Client: My target is an HMA domain-containing protein. Its site combines a helix, an exposed strand edge and charged side chains that are comfortable in water. How can a nanobody compete with that water?

The target: MSTQKFKTNIKCGGCISTVTPVLDKTPGIYKWEVDTNNPDKILTIEGDATSEAVIKAVQGAGFTATELKD

The starting nanobody: QVQLVESGGGLVQAGGSLRLSCAASGRTDSIYKMGWFRQAPGKERESVAAINWSDGTTHYADSVKGRFTISRDNSKNTVYLQMNSLKPEDTAVYYCAALERLFGDSYRTKEYWGQGTQVTVSS

Consultant: By replacing the hydrogen bonds it displaces and covering nonpolar surface. All structures and binding effects here are computed estimates, awaiting experimental confirmation. Numbering is sequential along each chain, and each round is compared with the parent, the best design so far.

Client: Binder R101, in CDR3, forms a salt bridge with target D24 and rests against W32. Does R101I enhance affinity?

Consultant: No, predicted affinity is diminished, and the complex has no reliable placement. Isoleucine cannot pair with D24, which probably matters.

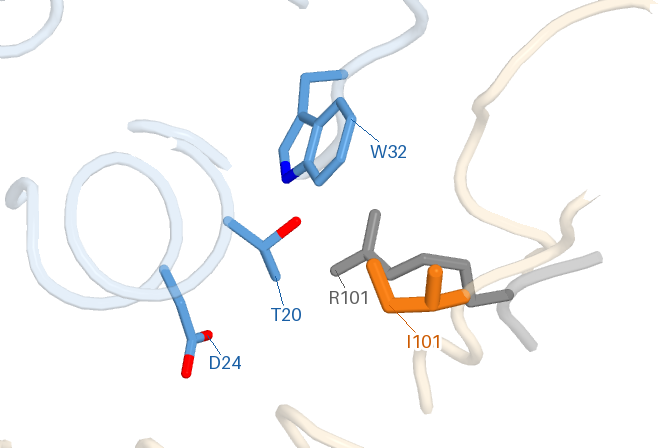
R101I near target T20, D24 and W32, with the old side chain gray, the new orange and target residues blue. The close-ups each come from a single predicted structure, whose polar contacts are dashed; the text goes by what most predictions agree on, which may be fewer bonds.

Client: In CDR2, binder N52 hydrogen-bonds to the target's D24 backbone. Is N52L worth pursuing?

Consultant: Yes, it is predicted to bind better and joins the parent. Leucine lies against target D24 and K25, and binder D55 gains a salt bridge to K25. Covering their carbon atoms apparently outweighs the lost hydrogen bond.

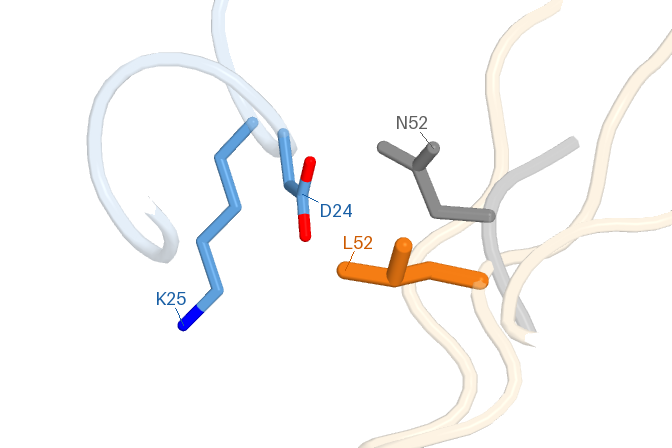
N52L beside target D24 and K25.

Client: Binder T57 grazes target K25, D105 bonds through its backbone to T36, and Y107 contacts G13 and I16 while pairing backbones with V34. With T57E, D105E and Y107M, is the binder less sticky?

Consultant: No, stickier in the model, so all three stay. E57 pairs with K25, M107 nestles against I16 and W32, and the backbone bonds persist, although R101 leaves W32. No single mutation can claim the gain.

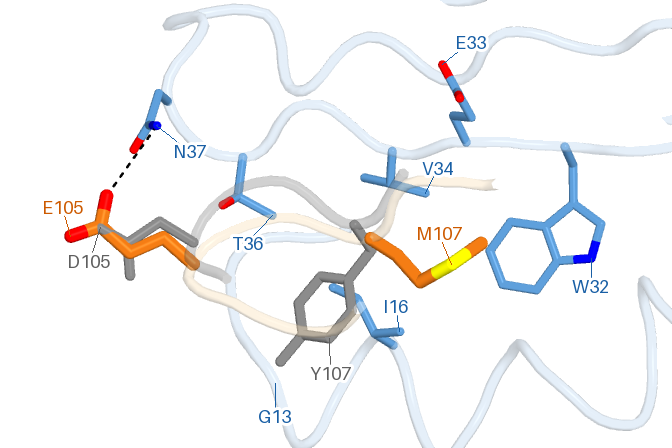
Y107M and D105E near target I16, W32, V34 and T36.

Client: Binder T109 touches target K31 and hydrogen-bonds with W32 and E33. Suppose T109V were present. Would binding be poorer?

Consultant: No, the prediction is better, and valine is kept. It loses the W32 bond but retains the backbone bond to E33 and contacts both K31 and E33. A nonpolar group of threonine's shape seems to suit their carbon stems.

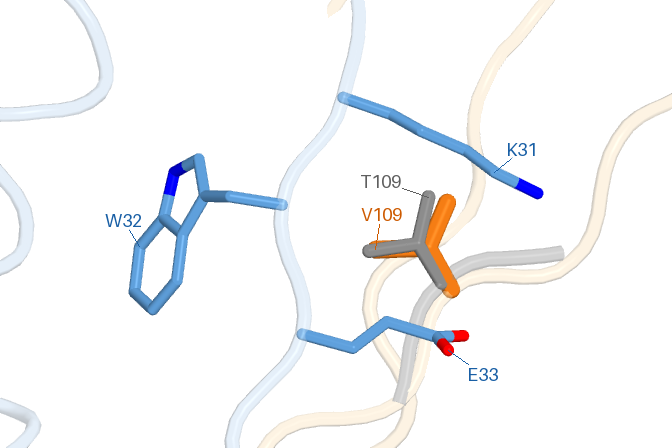
T109V against target K31, W32 and E33.

Client: In CDR1, binder K33 hydrogen-bonds to the backbone of target I29 and Y30. What's K33W likely to do?

Consultant: Greatly diminish predicted binding, leaving no dependable arrangement. A rigid ring probably cannot reach those carbonyls as lysine does.

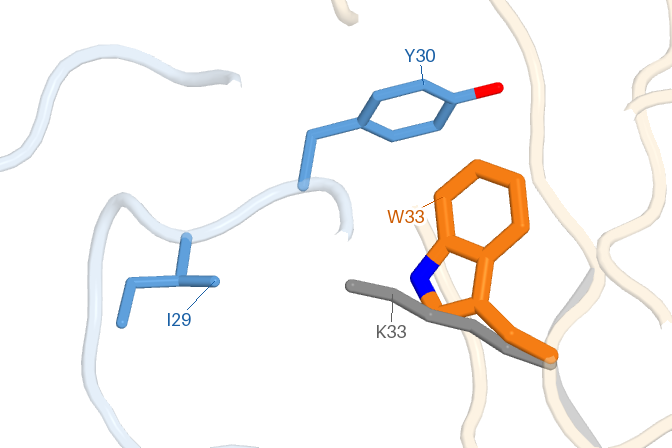
K33W laid onto the parent's pose near target I29 and Y30.

Client: Binder D55 pairs with target K25, and M107 contacts I16, W32 and V34. Do D55W and M107F enhance affinity?

Consultant: No, computed affinity drops sharply. W55 touches P21 and K25, while F107 trades W32 for G13 and T36. Both D55's and E57's salt bridges to K25 vanish, a plausible cost, though either mutation could be responsible.

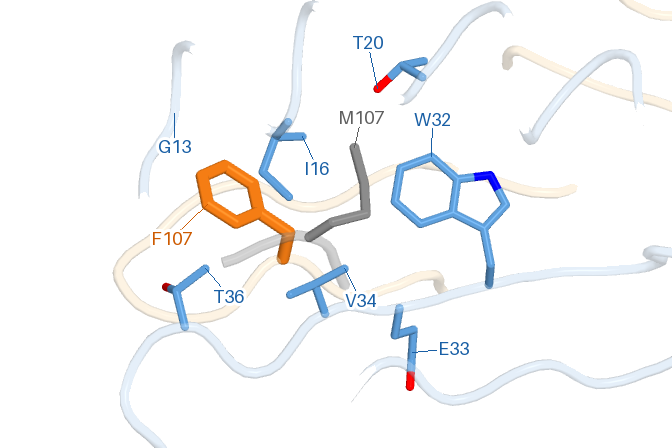
M107F near target G13, I16, W32 and T36.

Client: Binder K33 holds the target's I29 and Y30 backbone, R101 pairs with D24, and E105 bonds to T36. Is combining K33F, R101M and E105T worthwhile?

Consultant: No, it is expected to bind far worse, with no trustworthy docking. Removing two positive anchors is the likely cause; E105T's share is unknown.

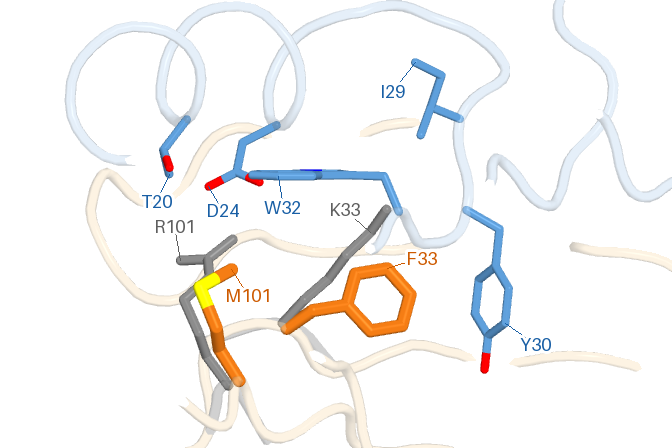
R101M and K33F laid onto the parent's pose near target D24, I29 and Y30.

Client: Binder E57 pairs with target K25, V109 contacts K31 and E33, and E111 bonds to Y30 and K31, near the like-charged E46. Do E57S, V109L and E111I make it less sticky?

Consultant: Yes, far less by prediction, and its position becomes uncertain. Two salt bridges become impossible and leucine may crowd the strand, but these effects cannot be separated.

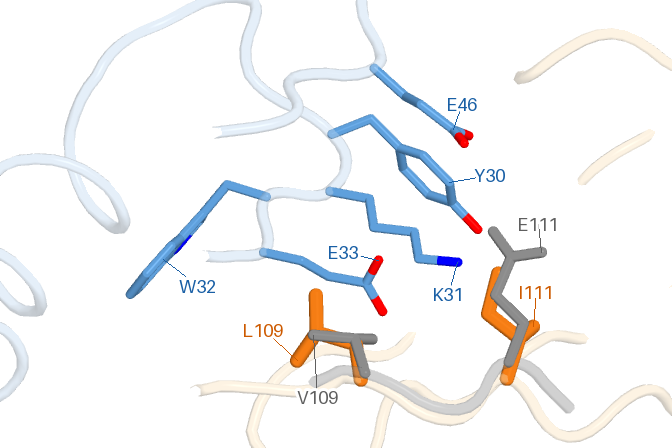
V109L and E111I near target Y30, K31, E33 and E46.

Client: Binder L99 sits against target Y30 and K31. Would L99I make a poorer binder?

Consultant: Yes, the model says poorer. Isoleucine keeps Y30 but loses K31, perhaps because branching nearer the backbone changes its reach.

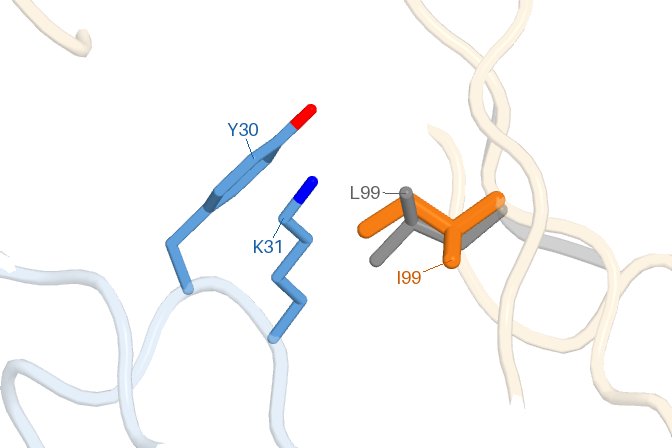
L99I beside target Y30 and K31.

Client: Binder Y32 skims target D24 and K31, and S106 hydrogen-bonds twice with T36. What are Y32F and S106P likely to do?

Consultant: Diminish predicted binding. F32 only skims D24, and P106 leans on D35 without bonding to T36. Binder E105 also loses T36, M107 loses I16, and R108 loses a salt bridge to D35. Proline may distort the loop, though it is not changed alone.

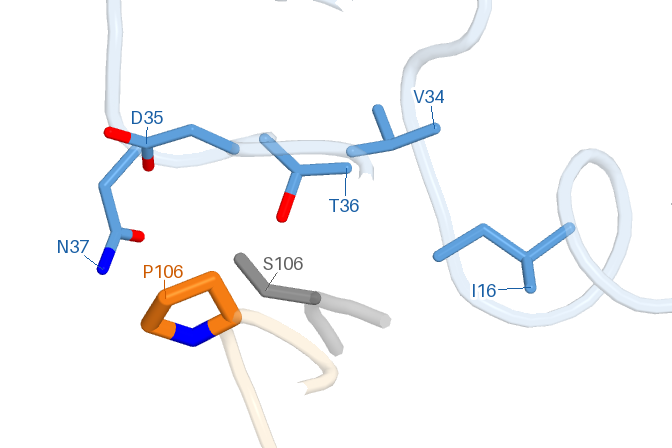
S106P near target D35, T36 and N37.

Client: From those same contacts, binder R101 with target D24 and S106 with T36, do R101K and S106Q enhance affinity?

Consultant: No, modelled affinity is diminished. Lysine preserves the salt bridge, while glutamine rests on D35 and forfeits the T36 bonds. That casts suspicion on S106Q without clearing R101K.

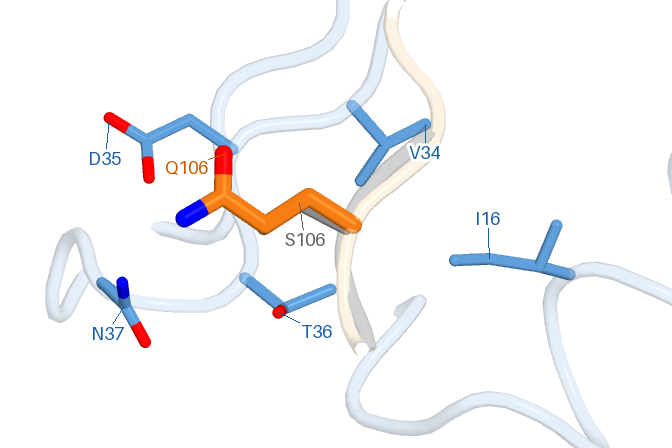
S106Q near target D35, T36 and N37.

Client: Binder R101 and R108 pair with target D24 and D35, respectively. Are R101L and R108F worth pursuing?

Consultant: No, predicted binding is far worse, with no settled complex. Neither replacement can form a salt bridge, and R101I already suggests that losing D24's partner is costly.

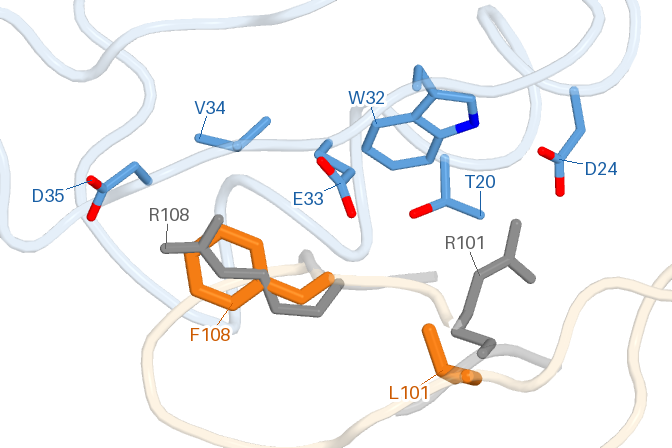
R108F and R101L near target D24, W32, E33 and D35.

Client: Binder E57 has its salt bridge to target K25. Does E57P make the binder less sticky?

Consultant: No, about equally sticky in the model, so the parent stands. Proline hardly reaches K25, and contacts shift around Y30. The bridge looks dispensable, perhaps because binder D55 also pairs with K25.

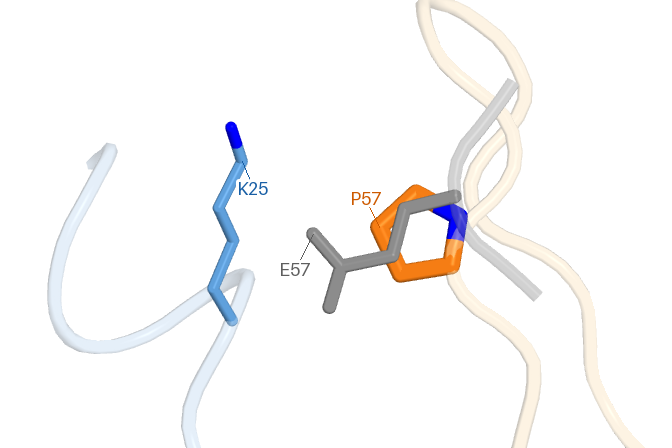
E57P beside target K25.

Client: Suppose E57F and R108Y replaced the binder's salt bridges to target K25 and D35. Would binding be poorer?

Consultant: No, it is predicted to improve, and both carry forward. F57 lies against K25 and Y108 against E33. Rings may cover these long side chains more profitably than exposed charges pair up.

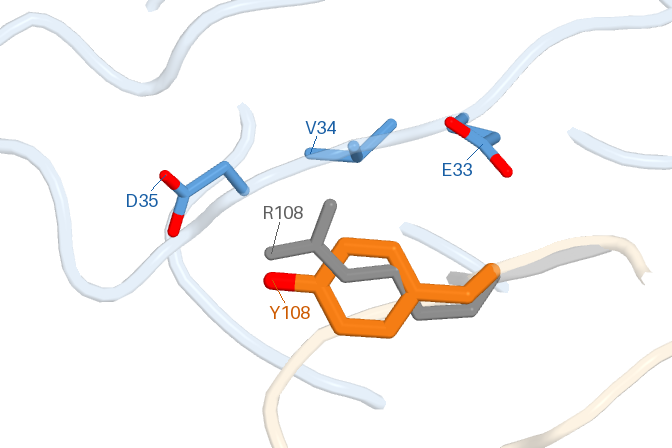
R108Y near target E33, V34 and D35.

Client: Binder K33 bonds to the target's I29 and Y30 backbone, while L102 and F103 make no lasting contact. What are K33R, L102I and F103Y likely to do?

Consultant: Enhance predicted binding, so all three are adopted. R33 keeps both bonds and also lies against Y30, I102 stays clear, and Y103 brushes I16. Binder H59 gains a bond to the D24 backbone. Arginine is a plausible contributor, but it is not isolated.

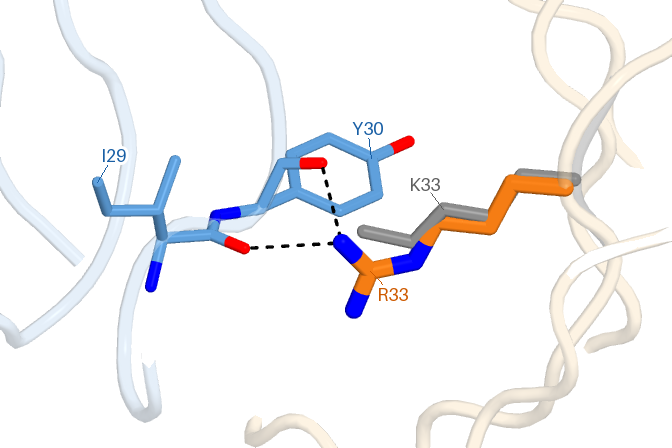
K33R beside target I29 and Y30.

Client: Binder Y108 rests against target E33. Does Y108R enhance affinity?

Consultant: No, computed affinity is diminished, and tyrosine stays. Arginine only grazes E33, V34 and D35, and binder S106 loses a T36 bond. This single reversal suggests the ring itself helps.

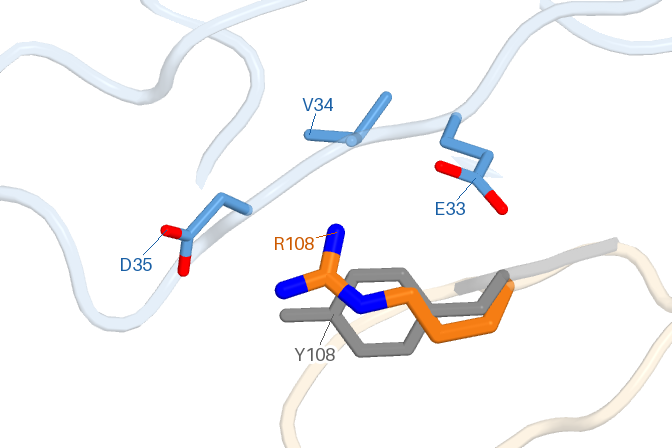
Y108R near target E33, V34 and D35.

Client: Which design comes out best?

Consultant: The one carrying K33R, N52L, T57F, L102I, F103Y, D105E, Y107M, R108Y and T109V. It is predicted to bind far better than the start, with a confidently modelled interface.

Its sequence: QVQLVESGGGLVQAGGSLRLSCAASGRTDSIYRMGWFRQAPGKERESVAAILWSDGFTHYADSVKGRFTISRDNSKNTVYLQMNSLKPEDTAVYYCAALERIYGESMYVKEYWGQGTQVTVSS

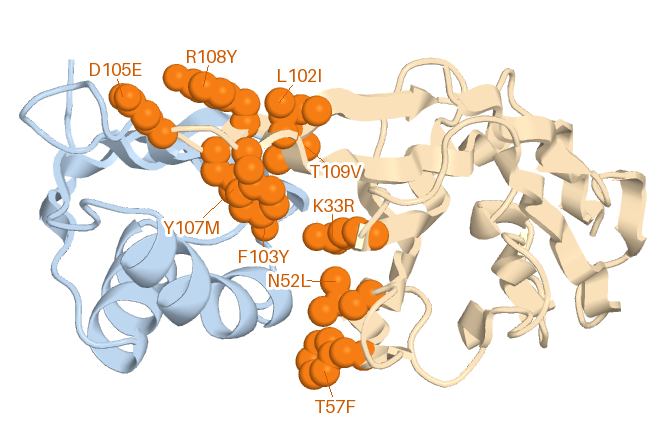
The final complex, with the target pale blue, the binder pale orange and changed side chains as orange spheres.

Client: So what does this target want?

Consultant: The predictions favor two positive anchors: arginine at binder 101 for target D24, and arginine or lysine at 33 for the I29 and Y30 backbone. They favor CDR3 backbone bonds to target E33, V34 and T36, with a small hydroxyl at binder 106 and methionine at 107 against I16 and W32.

The target's charged side chains also seem to welcome nonpolar cover: binder L52 and F57 around K25, L99 and V109 on K31, and Y108 on E33. Binder D55 and E111 supply opposite charges for K25 and K31, though neither is changed alone.

Avoid hydrophobic replacements at binder 33 and 101, isoleucine at 99 and arginine at 108. More tentatively, avoid proline or glutamine at 106, and pairing large rings at 55 and 107.